# Designing a nanobody against an Rv3235 family protein

The target is an Rv3235 family protein from Bifidobacterium pullorum.

Target: MNSDGGHEIARGVVSDDGIIHIELSKDPVSYHIVRCLADGITSEQSRSLAISSCWLVCMCTDVIRGRQTTARLQRRVTGECLQRLETLAQLMQDHVRSHRGPEDRLRFLPVVPHKLIGMFVSATTLELSAYLTIGRTQRWANLVLRRIGGRWMCTVADIG

Starting nanobody, numbered sequentially like the target: EVQLLESGGGLVQPGGSLRLSCAASGRTSGAAFWAWFRQAPGKERELVSEILAGLDMYYADSVKGRFTISRDNSKNTLYLQMNSLKPEDTAVYYCNAVTMQLFSFSDYWGQGTLVTVSS

Modelled complex:
């Protein structure tokens, strides 16, 4: 194309932008998800996965910190991912018991999500990064969701 | 907040059909997933079906092929179409929504609607 090449390039990029409202908060979570490689994924499906990913990252973070058990994750994460989260939670619990210090207080601070950035690398795989804070600590978490047995399951949760 | 109200329960013969409705009001835009649970007399509440906002439907093995979950966004209503009903489907059916809340998550439940399947 001509000088309108930017218009044609824009038509090649399919992405979804939006917000997720958090009850009792004035600060919504923003999301940006690219779908260029995912024929058949709709904008509504992308939004649904953003919402569920936001829930997942917060729940996984709280499991590792000992604020939640893994019971609510059983249908949303794979068995291997669940075992990894349980292991990390146990290691964190053991560390806190052995090395009492200022970090003990961080487990009482809530996780606060702010932004989700993701990309469908195929129609069955979503890779997503979440920006969150715990008090004044900034963290990026990484999730991989795959469609398995007719459901989207989290196969990797790397909370850092 | 989210408020949920179920309807459509009743008495039906084995092999019959019912359609349950769950009208939702309040701020539903942040709901992560929607579900139907049921509780039979003397049993624990169990998941029947779950929908991730327009993407995936999960069904318990005991209802797969007979029940269909759906959601109508324009009416803000969750449905459960129950076909080929059996006496073991007798239970109080509850609508559930899970939302993001500041510092936590909220489970919202309706009051339940009774389904009785008997000859």
């Amino acid at each position: 194309m001509n000088s309108d090449g930017g218009h044609e390039i824009a038509r090649g990029v399919v992405s979804d932008d939006g917000i997720i409202h958090i009850e009792l908060s004035k600060d919504p979570v923003s999301y940006h998800i690219v779908r260029c490689l995912a024929d058949g994924i709709t904008s509504e499906q992308s939004r649904s996965l953003a919402i569920s990913s936001c829930w997942l990252v917060c729940m996984c973070t709280d499991v590792i910190r000992g604020r939640q058990t893994t019971a609510r994750l059983q249908r949303r994460v794979t068995g291997e991912c669940l075992q990894r989260l349980e292991t990390l939670a146990q290691l964190m619990q053991d560390h806190v018991r052995s090395h009492r210090g200022p970090e003990d207080r961080l487990r009482f601070l809530p996780v606060v999500p702010h932004k989700l950035i993701g990309m469908f690398v195929s129609a069955t795989t979503l890779e997503l990064s979440a920006y969150l804070t715990i008090g004044r600590t900034q963290r990026w978490a990484n999730l991989v969701l795959r469609r398995i047995g007719g459901r989207w399951m989290c196969t990797v949760a790397d909370i850092g | 907040e989210v408020q949920l109200l179920e309807s459509g329960g009743g008495l039906v013969q084995p092999g019959g059909s019912l359609r349950l409705s769950c009208a939702a009001s309040g701020r539903t835009s942040g709901a992560a997933f929607w579900a139907w649970f049921r509780q039979a007399p003397g049993k624990e509440r169990e998941l029947v079906s779950e929908i991730l906002a327009g993407l995936d439907m999960y069904y318990a093995d005991s209802v797969k092929g007979r029940f269909t979950i759906s959601r109508d966004n324009s009416k803000n209503t969750l449905y459960l179409q129950m076909n080929s009903l059996k006496p073991e489907d007798t239970a109080v059916y509850y609508c559930n929504a899970v939302t993001m809340q500041l510092f936590s998550f909220s489970d919202y439940w309706g009051q339940g609607t009774l389904v009785t399947v008997s000859s």

All structures and changes in binding described here are computed predictions, unconfirmed by measurement.

## Around CDR1 and CDR2

Problem: With G to E at position 54, is the binder predicted to bind more or less avidly than the starting design?

Solution: More avidly. The glycine only grazes the target's S48, and the glutamate finds no steady partner, so direct contacts do not explain the gain. Nearby, the binder's D56 switches its salt bridge from target R147 to R76. This variant becomes the reference, the best design so far, on which the next step builds.

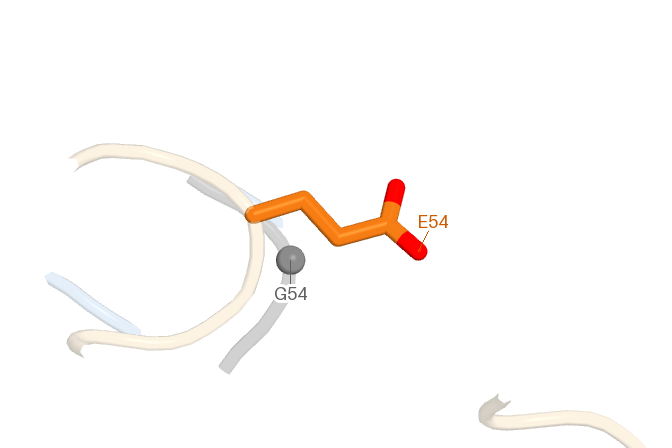
G to E at position 54, old side chain gray and new orange; target residues, otherwise blue, are too distant to appear. Dashes in these pictures mark polar contacts in a single prediction; the text counts only contacts that most of the models share.

Problem: Could R to Y at position 27, S to F at 29, M to Y at 57 and Y to N at 108 tighten the binder's hold?

Solution: No, the predicted hold is far looser. In the reference, R27, S29 and Y108 hydrogen-bond to the target's H21, R47 and E23, respectively. Losing such bonds may matter, but the variant cannot be placed reliably. The reference stands.

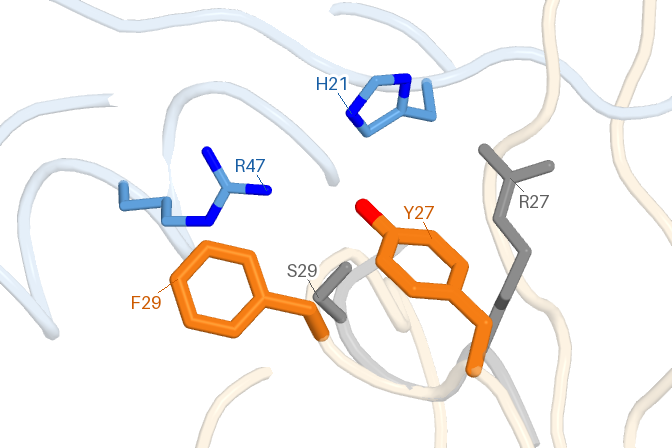
R to Y at position 27 and S to F at 29, overlaid on the earlier pose beside target H21 and R47.

Problem: Indicate whether F to D at position 33 raises, lowers or preserves predicted binding.

Solution: It lowers it greatly. Phenylalanine rests against the target's S52, W55 and R76, whereas aspartate offers only a salt bridge to R76. A charge pair apparently cannot replace that aromatic packing, and F33 stays.

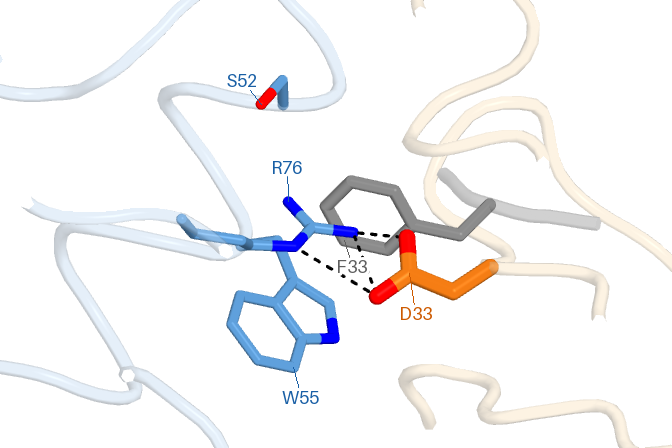
F to D at position 33, with target S52, W55 and R76.

## Around the target's W55 and its arginines

Problem: True or false: M to L at position 100 changes binding very little.

Solution: False; predicted binding improves. Leucine keeps methionine's packing against target I22, C54 and W55 and its backbone bond to E23, but drops C58. Being less flexible, it may settle CDR3, which gains contacts with target R67, Q68 and P110. L100 joins the reference.

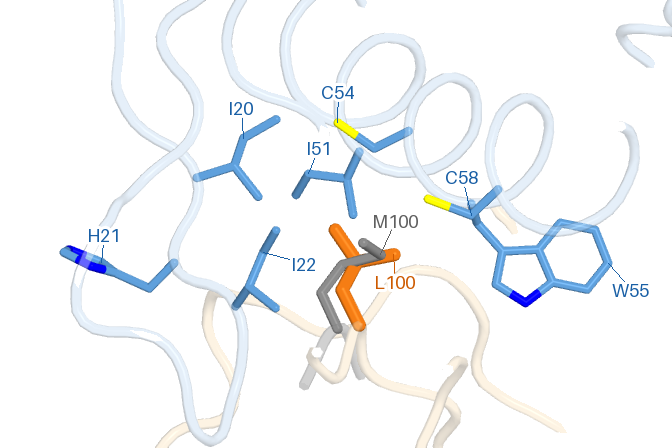
M to L at position 100, with target I22, C54, W55 and C58.

Problem: By your best estimate, does D to E at position 107 strengthen, weaken or preserve binding?

Solution: It weakens it greatly, by the computed estimate. Both acids pair with target R72, but binder contacts with target R67, R75 and P110 disappear. The extra methylene may shift the loop to preserve the salt bridge. D107 stays.

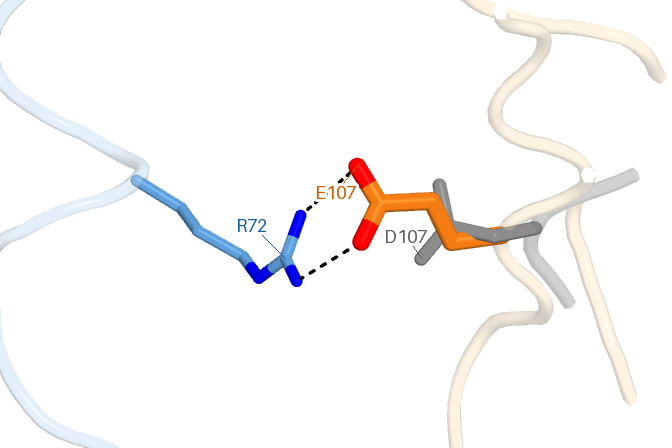
D to E at position 107, with target R72.

Problem: Does the variant with L to F at position 52 bind more or less avidly than the reference?

Solution: Less avidly, in the prediction. The ring keeps leucine's contacts with target S52 and R76 and trades S48 for W55. Meanwhile, the binder's F33 loses those same S52 and R76 contacts, suggesting that the rings compete for space. L52 stays.

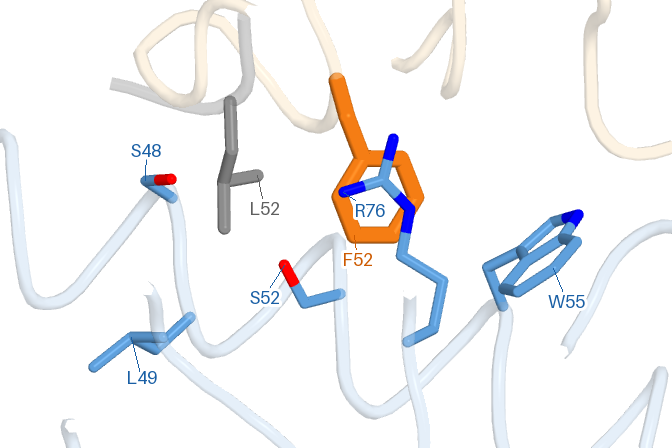
L to F at position 52, with target S48, S52, W55 and R76.

Problem: Could S to E at position 29, Y to D at 58, F to D at 103 and S to Q at 104 give a tighter hold?

Solution: No, the modelled hold is much looser. The binder's D58 forms salt bridges with target R75 and R151, where tyrosine packed, and D103 forms one with target R67. E29 reaches target H21, while Q104 loses serine's bond to target Q68. Stripping water from the new charges may cost more than the bridges repay, though no single mutation can be blamed. None is kept.

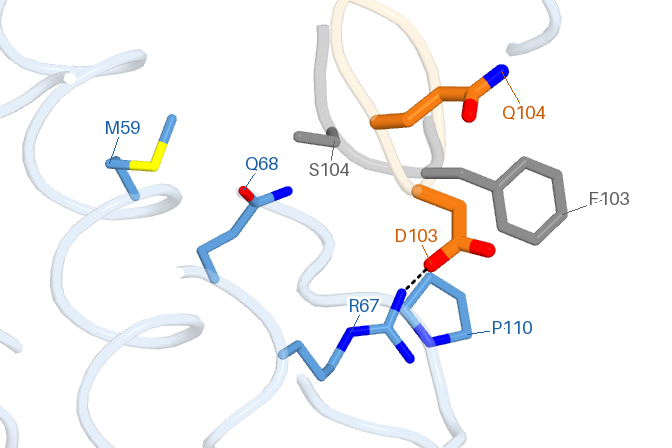
F to D at position 103 and S to Q at 104, with target R67, Q68 and P110.

## Around the target's E23, I51 and P110

Problem: Indicate whether T to R at position 99 raises, lowers or preserves binding.

Solution: It lowers predicted binding. Threonine's hydrogen bond to target E23 becomes a salt bridge, but the binder's L102 and S104 lose target P110 and Q68, respectively. Arginine may be too bulky here, and it is not adopted.

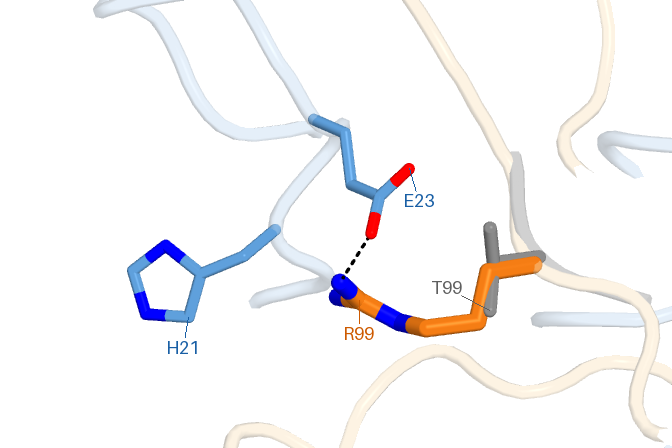
T to R at position 99, with target H21 and E23.

Problem: True or false: A to I at position 31 with A to V at 32 changes binding very little.

Solution: False; predicted binding deteriorates sharply. Both alanines only brush the target. V32 now packs against target I51 and W55, while I31 has no steady partner, and hydrogen bonds to target R67 and Q68 vanish elsewhere. This step cannot separate the two mutations, and the reference stands.

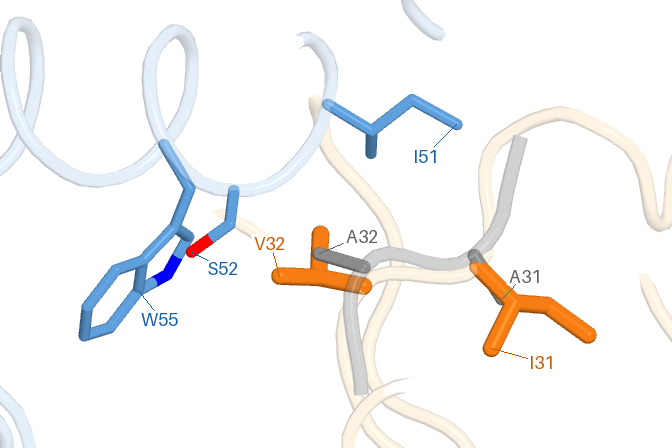
A to I at position 31 and A to V at 32, with target I51, S52 and W55.

Problem: Would you estimate that Q to E at position 101 with L to F at 102 strengthens, weakens or preserves binding?

Solution: The pair weakens it severely, by the computed estimate. The original residues lie along target E23 to S25, with L102 also reaching target P110 and V112. The new glutamate might repel E23, but without a trustworthy model of the complex this is conjecture. Neither is kept.

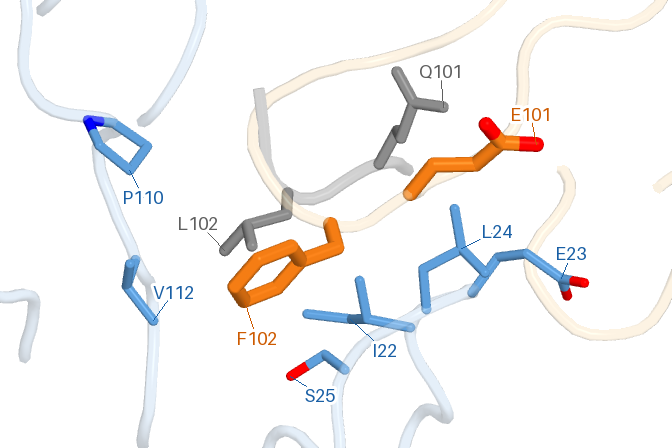
Q to E at position 101 and L to F at 102, with target E23, L24, S25, P110 and V112.

Problem: With F to I at position 103, does the nanobody bind more or less avidly?

Solution: About equally avidly, as predicted. Phenylalanine packs against target P110 and bonds through its backbone to target R67; isoleucine merely skims both. The ring seems dispensable, but the reference is unchanged.

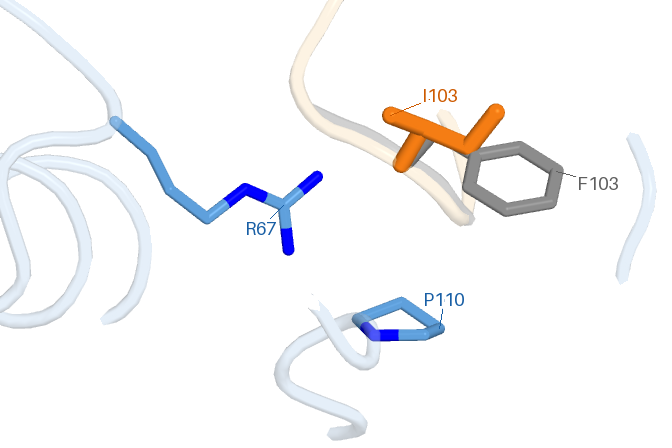
F to I at position 103, with target R67 and P110.

Problem: Could Q to R at position 101 with F to G at 103 tighten the hold?

Solution: Yes, the predicted hold is tighter. Arginine lies against target E23 and L24 as glutamine did, while glycine gives up the firm contacts with target R67 and P110. Positive charge near E23 or a freer backbone might help, but the contacts do not settle it. Both mutations enter the reference.

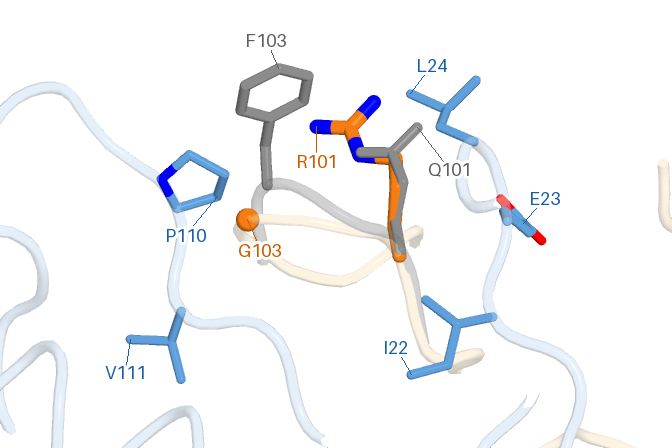
Q to R at position 101 and F to G at 103, with target E23, L24 and P110.

## Across the three loops

Problem: Indicate whether F to L at position 33, E to D at 54, V to T at 98 and F to D at 105 together raise, lower or preserve binding.

Solution: They lower predicted binding greatly. T98 and D105 gain polar bonds to target R72, and D54 has no stable contact. However, position 33 loses its packing against target S52 and W55, and position 105 loses target M59. Removing two rings plausibly outweighs the gains, and the set is discarded.

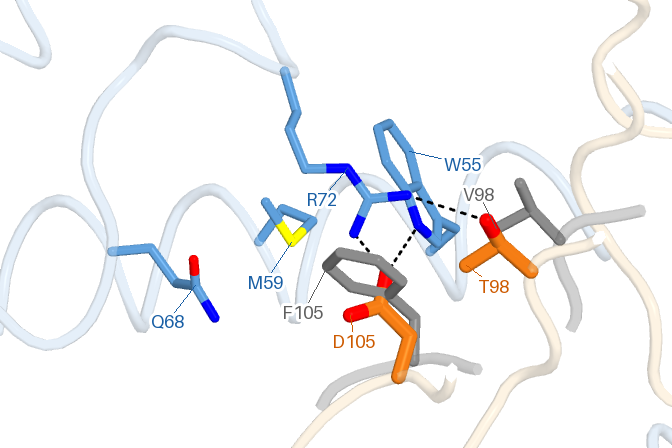
F to D at position 105 and V to T at 98, with target W55, M59 and R72.

Problem: True or false: G to S at position 30, A to V at 32, T to S at 99 and L to Y at 102 together change binding very little.

Solution: False; modelled binding improves. S30 adds a hydrogen bond to the backbone of target H21, and V32 adds target I51 to alanine's W55 contact. S99 still bonds to target E23, and Y102 retains leucine's partners. No mutation earns sole credit, although valine at 32 is evidently acceptable in this setting. All four are carried forward.

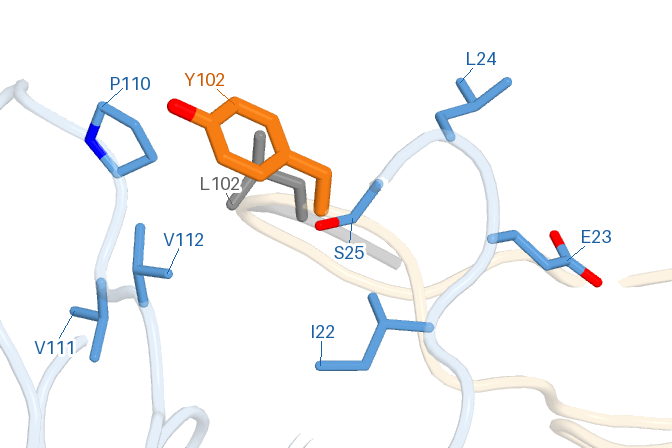
L to Y at position 102, with target E23, L24, S25, P110 and V112.

Problem: What is your estimate for F to S at position 33, D to N at 56, Y to F at 58 and S to R at 99: stronger, weaker or similar binding?

Solution: Weaker, by the computed estimate. R99 gains a salt bridge to target E23, but S33 loses the packing against target W55, N56 the salt bridge to target R76, and F58 the contact with target R151. Any of these changes may contribute, and the reference stands.

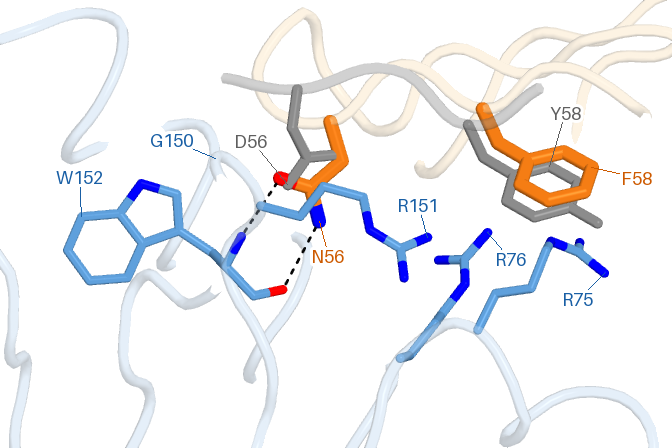
D to N at position 56 and Y to F at 58, with target R75, R76, R151 and W152.

## The whole interface

The best design is predicted to bind far better than the start. Its new residues are S30, V32, E54, S99, L100, R101, Y102 and G103.

Final nanobody: EVQLLESGGGLVQPGGSLRLSCAASGRTSSAVFWAWFRQAPGKERELVSEILAELDMYYADSVKGRFTISRDNSKNTLYLQMNSLKPEDTAVYYCNAVSLRYGSFSDYWGQGTLVTVSS

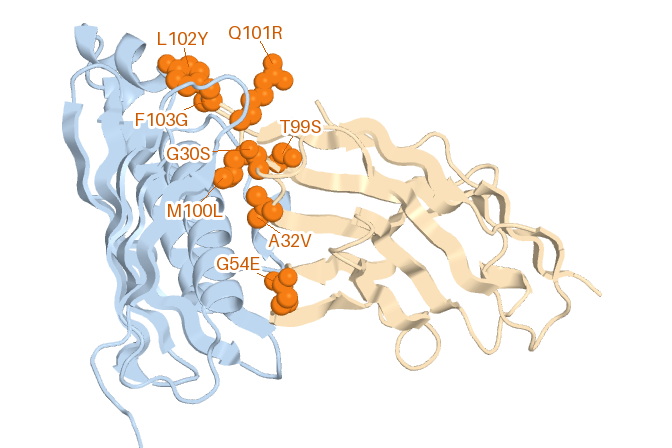
The final complex, target pale blue and binder pale orange, with mutated side chains as orange spheres.

The predictions favor hydrophobic cover for the target's W55: phenylalanine at binder position 33 and leucine at 100, with leucine rather than a ring at 52 nearby. The binder's F105 covers target M59, though it is never tested alone.

Along target E23, they favor backbone bonds from binder positions 100 and 102 and a small hydroxyl side chain at 99, supported by S106 and Y108. The target's R72, R75 and R76 are met by the binder's acids D107, E50 and D56, with the shorter aspartate preferred at 107. Glutamate is favored over glycine at 54, and position 103 needs no ring.

The predictions argue against exchanging packed aromatics for acids, adding bulk at 52 or 99, and assuming that a new salt bridge means a better binder.